The site on this ASCH domain-containing protein from Candidatus Yanofskybacteria posed a problem of mixed chemistry: aromatic and aliphatic side chains lay among charges of both signs. A binder had to cover the greasy parts without stranding polar groups away from water.

Target sequence: MKRLNFVDEALIPIILGKKRITIRKYREGSHDVTFAQILRAEFPCGLGLLIRVTNTPDKTPLKMLSQDTLERDGYANHEEALADLKNFYPYLTMESDVIAISFEPLGYSISFEDQPLIDARDVAFPAW

Starting nanobody (VHH): QVQLQESGGGLVQAGGSLRLSCAASGSTSGIVNTGWYRQAPGKQRELLASILPFDETEYADSVKDRFTISRDNAKNTVYLQINSLKPEDTAVYYCNSVVMISYGVYRNYWGQGTQVTVSS

Backbone model:
Amino acid sequence: MKRLNFVDEALIPIILGKKRITIRKYREGSHDVTFAQILRAEFPCGLGLLIRVTNTPDKTPLKMLSQDTLERDGYANHEEALADLKNFYPYLTMESDVIAISFEPLGYSISFEDQPLIDARDVAFPAW
Amino acid sequence: QVQLQESGGGLVQAGGSLRLSCAASGSTSGIVNTGWYRQAPGKQRELLASILPFDETEYADSVKDRFTISRDNAKNTVYLQINSLKPEDTAVYYCNSVVMISYGVYRNYWGQGTQVTVSS
């Protein structure tokens, strides 16, 4: 199963449905995902979550991303997206190829590395 | 807070090799990128290599055939292997970690640097 890495801080927004798109520097072989493909979203803490790709991702220069795509990932404009993405990809420019992957979580399926997946609906959340 | 400590610099003959180390301590779980930079006297600091979460790497074109960045997560240490050294590689080498302190909010932490001197 293909894996897609996220920062730990993205886990809760993904579970809550607030994060449904990710913009990555395009890397041949790593981002060749297709519509309806099931991926494992992986987090440094060791947790994983099953997600389904909901678009047909294609590589695109950063400057050519649609305003709608930028806003879905929380950016007001291309300059804001570039500044944020350069924290991960210091050589990125407006001309660099990126790929926007839209996705949805498959229920609350949470698992640890190399363990059977569990449906998060079967896990009691702590009260707070 | 993250503290970075470089080591492994020194004097080396041209054609030689060094392995630089950048040991991270403190709240290291938020690190999203660690990079090696160098600065020669009178020159601008330049990024040489970076390593992303899950060991994705990027290199400056000028060094990608001689330098290798890697990470040992058990030691919280990022390495830069620098081979086939030339006198023009003489510089202070710095590591930098970019840390996400909250979603979409970043801070940069720098080490104090380690001197590399390449004799002809």
């Amino acid at each position: 199963m293909k894996r897609l890495n996220f920062v730990d801080e993205a886990l809760i927004p993904i579970i809550l449905g607030k994060k449904r798109i990710t913009i990555r520097k395009y890397r041949e072989g790593s981002h060749d995902v297709t519509f309806a493909q099931i991926l494992r979203a992986e987090f440094p803490c060791g947790l994983g979550l099953l997600i389904r790709v909901t678009n047909t991702p294609d590589k695109t220069p950063l400057k050519m991303l649609s305003q709608d795509t930028l806003e879905r990932d929380g950016y007001a404009n291309h300059e804001e997206a570039l500044a944020d993405l350069k924290n991960f990809y210091p050589y990125l420019t407006m001309e660099s190829d990126v790929i926007a992957i839209s996705f949805e979580p498959l229920g609350y399926s949470i698992s640890f590395e190399d363990q059977p997946l569990i449906d998060a609906r079967d896990v009691a959340f702590p009260a707070w | 807070q993250v503290q970075l400590q470089e080591s492994g610099g020194g004097l080396v003959q041209a054609g030689g090799s060094l392995r630089l180390s950048c040991a991270a301590s403190g709240s290291t779980s938020g690190i999203v990128n660690t990079g090696w930079y160098r600065q020669a006297p009178g020159k601008q600091r330049e990024l040489l290599a970076s390593i992303l979460p899950f060991d994705e790497t990027e290199y400056a074109d000028s060094v990608k055939d001689r330098f290798t960045i890697s990470r040992d997560n058990a030691k919280n240490t990022v390495y830069l292997q620098i081979n086939s050294l030339k006198p023009e590689d003489t510089a202070v080498y710095y590591c930098n970690s970019v840390v996400m302190i909250s979603y979409g909010v970043y801070r940069n932490y720098w080490g104090q640097g380690t001197q590399v001197t390449v004799s002809s």

All structures and binding changes here were computed, and none was checked by experiment. Numbering is sequential along each chain and follows no antibody scheme.

## Mutant 1: Leu52 to Val

The binder's Leu52, in CDR2, rested against target Phe88 and Tyr89. The predicted call for valine was that binding stayed flat, so the starting design remained the current lead. Valine touched only Tyr89 and the pose shifted, suggesting that leucine's full bulk was dispensable.

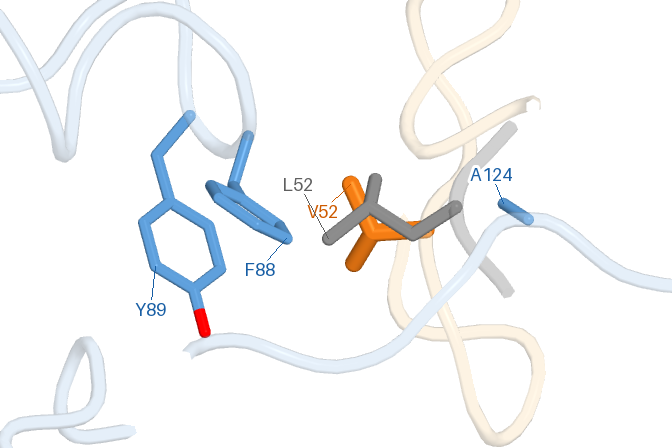
Leu52 to Val, with the old side chain gray, the new one orange, and target Phe88, Tyr89 and Ala124 blue. In every panel, a dashed line is a polar contact in that particular model; the text follows the consensus of the predictions, so the two can differ.

## Mutant 2: Leu52 to Trp, Tyr59 to Ile

The same leucine changed along with CDR2's Tyr59, which grazed target Tyr91. The computed consequence was greatly weakened binding, and the pair was dropped. No reliable pose emerged. Tryptophan may have been too large, but neither mutation was tested alone.

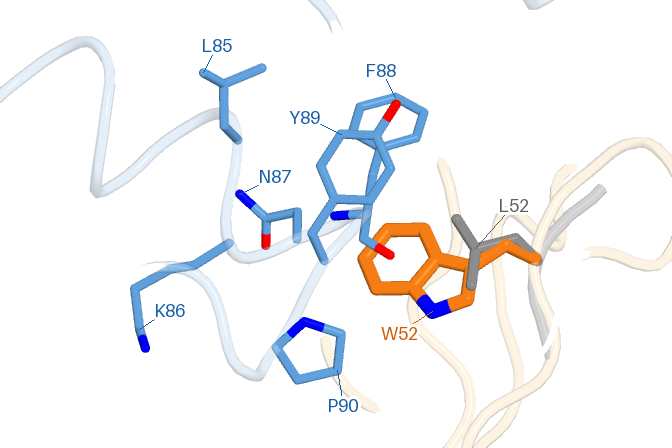
Leu52 to Trp, laid onto the earlier pose, near target Asn87, Phe88, Tyr89 and Pro90.

## Mutant 3: Ser50 to Trp

Ser50 in CDR2 sat against target Pro90. The substitution reduced predicted affinity and was not kept. Tryptophan reached target Pro90 and Tyr91, but the binder shifted and, despite new contacts elsewhere, its Ala60 lost a backbone hydrogen bond to Tyr91. The large ring probably disturbed a close fit.

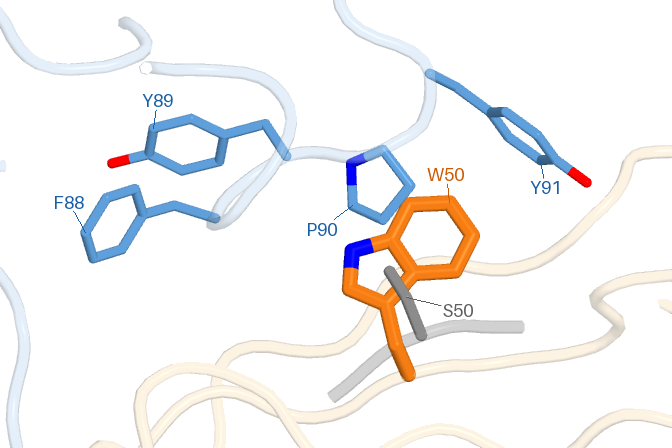
Ser50 to Trp beside target Phe88, Tyr89, Pro90 and Tyr91.

## Mutant 4: Met100 to Phe, Tyr106 to Ile

In CDR3, Met100 touched target Val7, Glu9 and Phe88, while Tyr106 hydrogen-bonded to target Asp84 and lay against Asn87 and Phe88. The call was that predicted binding fell sharply, and both mutations were discarded. No dependable pose was found. Isoleucine cannot make tyrosine's hydrogen bond and phenylalanine is stiffer than methionine, so either could have contributed.

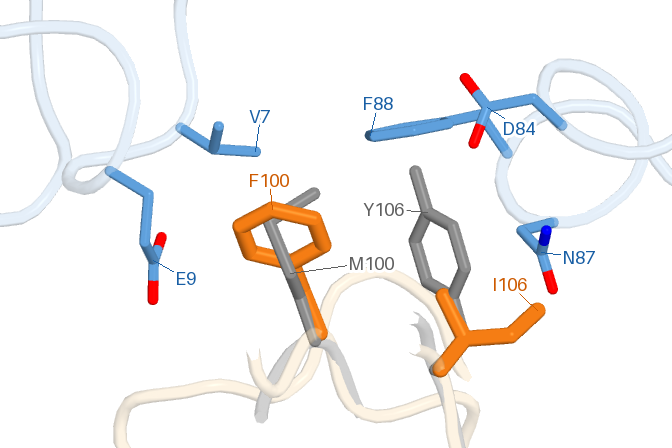
Met100 to Phe and Tyr106 to Ile, laid onto the earlier pose, with target Val7, Glu9, Asp84, Asn87 and Phe88.

## Mutant 5: Gly30 to Arg, Pro53 to Met

Neither Gly30 in CDR1 nor Pro53 in CDR2 touched the target consistently. The modelled consequence was strengthened binding, and this became the current lead. Arg30 formed a salt bridge with target Glu9, and Met53 settled against target Val7. Pairing opposite charges and covering a hydrophobic side chain could both have helped, though their shares were not separated.

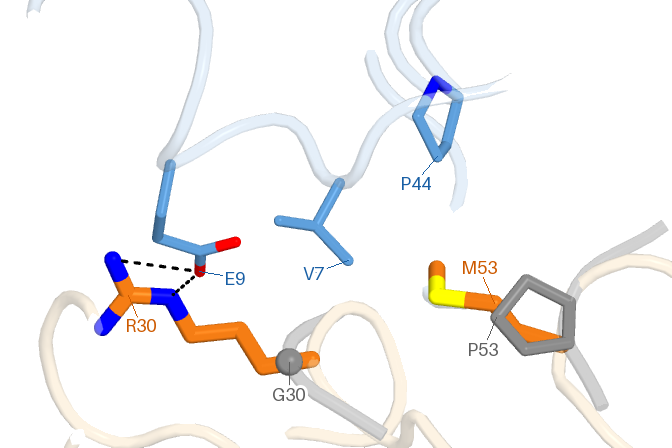
Gly30 to Arg and Pro53 to Met with target Val7, Glu9 and Pro44.

## Mutant 6: Leu52 to Asn

In the new lead, Leu52 contacted only target Phe88. The substitution enhanced predicted affinity and was carried forward. Asparagine kept that contact and hydrogen-bonded to the Phe88 backbone, while the binder's Met53 and Phe54 also reached that residue. The amide probably helped by satisfying a backbone polar group, which leucine's side chain cannot do.

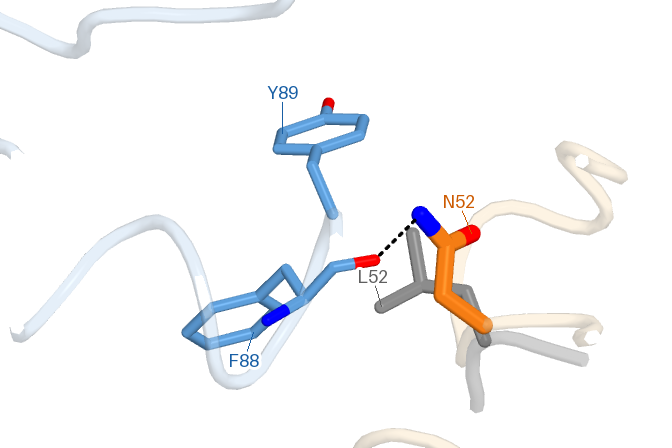
Leu52 to Asn beside target Phe88 and Tyr89.

## Mutant 7: Asn52 to Thr

Asn52 held that hydrogen bond to target Phe88. For threonine, the computed call was that binding went down, so asparagine stayed. Threonine touched target Phe88 and Tyr89 without the bond, and the binder's Met53 lost Phe88. Its shorter side chain apparently could not put a polar group in the same place.

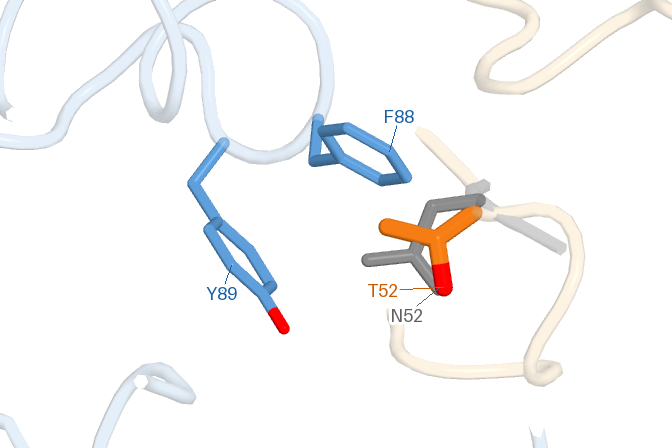
Asn52 to Thr beside target Phe88 and Tyr89.

## Mutant 8: Val98 to Pro, Asn108 to Asp

In CDR3, Val98 lay against target Asn87, and Asn108 had no lasting target contact. The predicted consequence was preserved binding, and the current lead stood. Proline still met Asn87 and aspartate found no steady partner, which likely explained the tie.

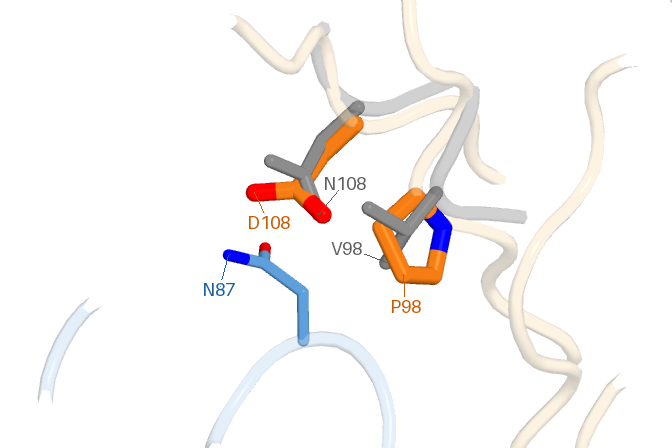
Val98 to Pro and Asn108 to Asp with target Asn87.

## Mutant 9: Tyr59 to Arg, Ser102 to Thr

Tyr59 in CDR2 brushed target Tyr91, and Ser102 in CDR3 brushed target Glu9. The substitutions were neutral for predicted affinity and were not adopted. Both replacements made equally faint contact, suggesting that they sat too far out to matter much.

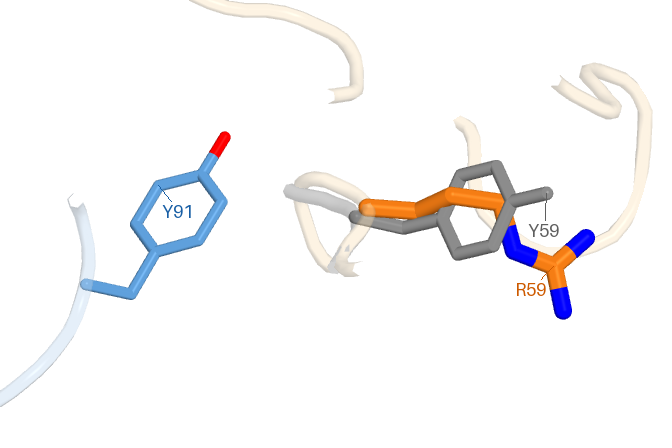
Tyr59 to Arg near target Tyr91.

## Mutant 10: Glu56 to Phe, Val105 to Thr

Glu56 in CDR2 hydrogen-bonded to target His31 and Tyr89, while Val105 in CDR3 had no stable target contact. The call was that modelled binding went up, making this the current lead. Phe56 lay against target Lys25, Arg27 and Tyr89, and Thr105 remained unengaged. Aromatic rings suit both cationic and aromatic neighbours, so Phe56 was the likelier contributor, though it was not isolated.

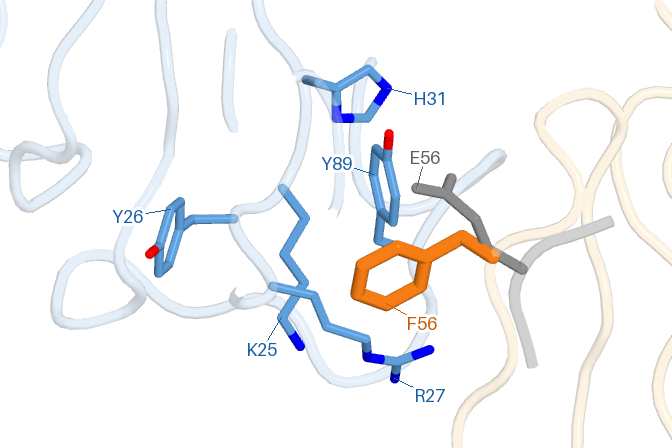
Glu56 to Phe among target Lys25, Arg27, His31 and Tyr89.

## Mutant 11: Phe56 to Asp

Phe56 spanned target Lys25, Arg27 and Tyr89. The expected consequence of aspartate was preserved binding, and phenylalanine was retained. Aspartate hydrogen-bonded to target His31 and Tyr89, so polar contacts apparently could replace ring packing. Glutamate had bonded to the same partners, however, and the contacts did not clearly explain why aspartate kept pace.

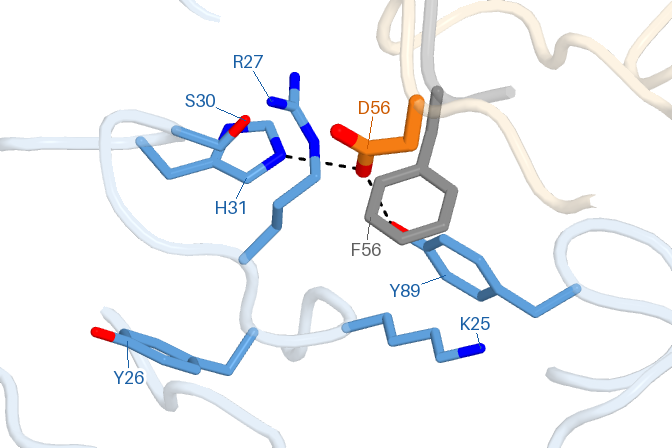
Phe56 to Asp among target Lys25, Arg27, His31 and Tyr89.

## Mutant 12: Ser29 to Thr, Phe56 to Lys

Ser29 in CDR1 skimmed target Pro44, and Phe56 had the partners just described. The substitutions reduced computed affinity and were dropped. Thr29 still skimmed Pro44, while Lys56 traded the ring's packing for a hydrogen bond to target Ser30. Positive charge near target Lys25 and Arg27 may have hurt, though lysine was not tested alone.

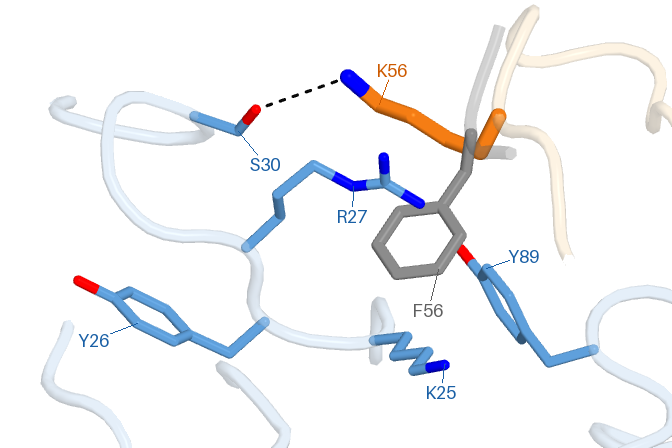
Phe56 to Lys with target Lys25, Arg27, Ser30 and Tyr89.

## Mutant 13: Met53 to Trp, Tyr103 to Gly

Met53 touched target Phe6, Val7 and Phe88, while Tyr103 in CDR3 covered target Val7, Glu9, Ala10 and Pro13. The predicted call was that binding dropped steeply, so neither mutation was kept. Trp53 left Phe88 but met target Asn5, Phe6, Val7 and Pro44 and hydrogen-bonded to the Phe6 backbone. Gly103 made no steady contact, so the missing tyrosine was a plausible but unproven cause.

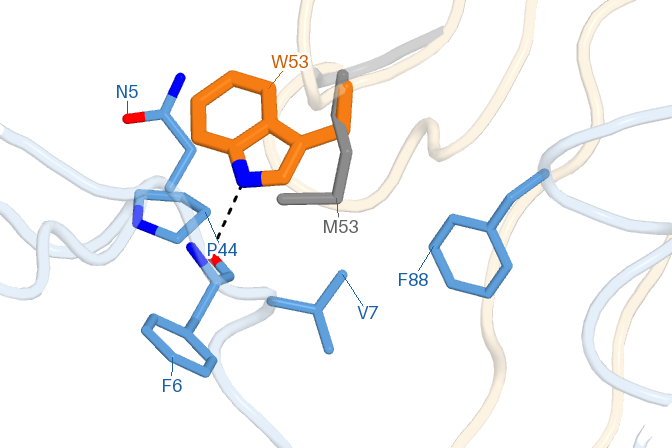
Met53 to Trp with target Asn5, Phe6, Val7, Pro44 and Phe88.

## Mutant 14: Val32 to Phe, Phe56 to Ser

Val32 in CDR1 leaned on target Phe88, and Phe56 on target Lys25, Arg27 and Tyr89. The modelled consequence was much weaker binding, and the lead was unchanged. Phe32 reached target Asn87 and Phe88, Ser56 kept only Tyr89, and the binder's Asn52 lost its packing against Phe88. Crowding at position 32, lost coverage at 56, or both could have been responsible.

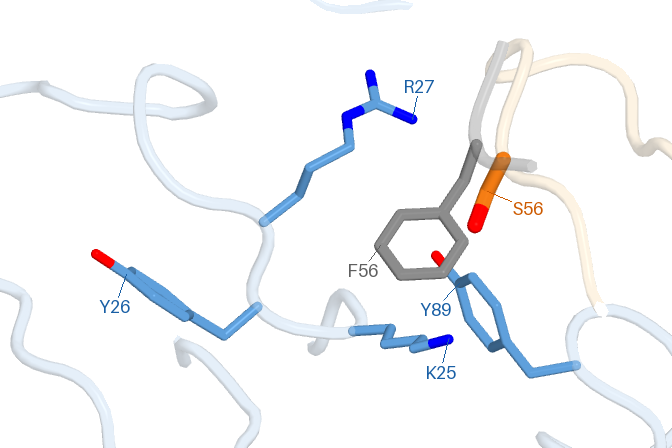
Phe56 to Ser with target Lys25, Tyr26, Arg27 and Tyr89.

## Mutant 15: Glu58 to Trp

Glu58 in CDR2 formed a salt bridge with target Lys25 and touched Tyr91. The substitution lowered predicted affinity and was rejected. Tryptophan kept only Tyr91, and the binder's Leu47 lost its backbone hydrogen bond to that residue, while its Asn33 and Ser50 left target Pro90. The missing charge pair and disturbed neighbours probably both mattered.

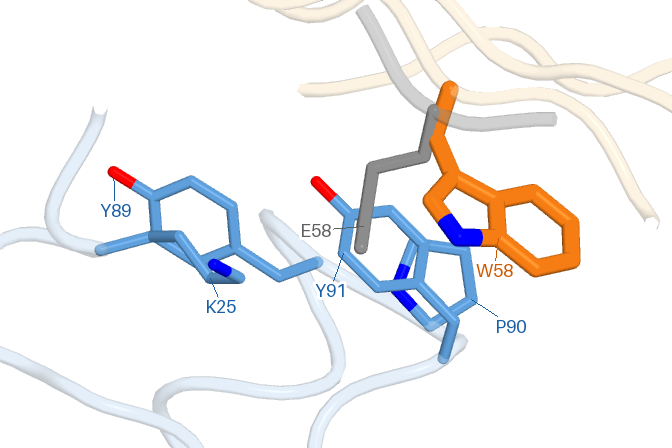
Glu58 to Trp with target Lys25, Tyr89, Pro90 and Tyr91.

## The final design and what the target wanted

The best design was mutant 10, carrying Gly30 to Arg, Leu52 to Asn, Pro53 to Met, Glu56 to Phe and Val105 to Thr. It was predicted to bind far better than the start, with a confidently modelled interface.

Final sequence: QVQLQESGGGLVQAGGSLRLSCAASGSTSRIVNTGWYRQAPGKQRELLASINMFDFTEYADSVKDRFTISRDNAKNTVYLQINSLKPEDTAVYYCNSVVMISYGTYRNYWGQGTQVTVSS

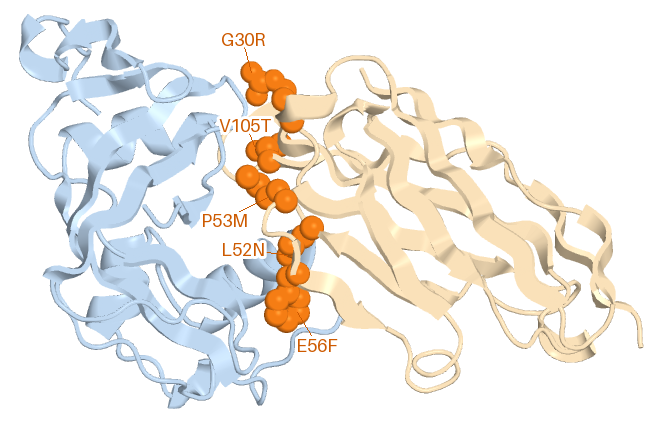
The final complex, with the target pale blue, the binder pale orange and the mutated side chains as orange spheres.

The predictions favored a close fit around the target's Phe88 to Tyr91 stretch, with small Ser50 and hydrogen-bonding Asn52 on the binder, plus acidic Glu58 facing target Lys25. Single mutations supported those choices. Binder position 56 accepted either phenylalanine for packing or aspartate for hydrogen bonds, and framework Leu47 and Ala60 held target Tyr91 through their backbones.

On the less direct evidence of paired mutations, the predictions favored a binder with positive Arg30 facing target Glu9, compact Val32, flexible hydrophobic Met53 and Met100, and aromatic Tyr103 and Tyr106. They disfavored tryptophan at 50 or 58 and threonine at 52. More tentatively, they argued against large rings at 32 or 52, lysine or serine at 56, and removing either of those CDR3 tyrosines.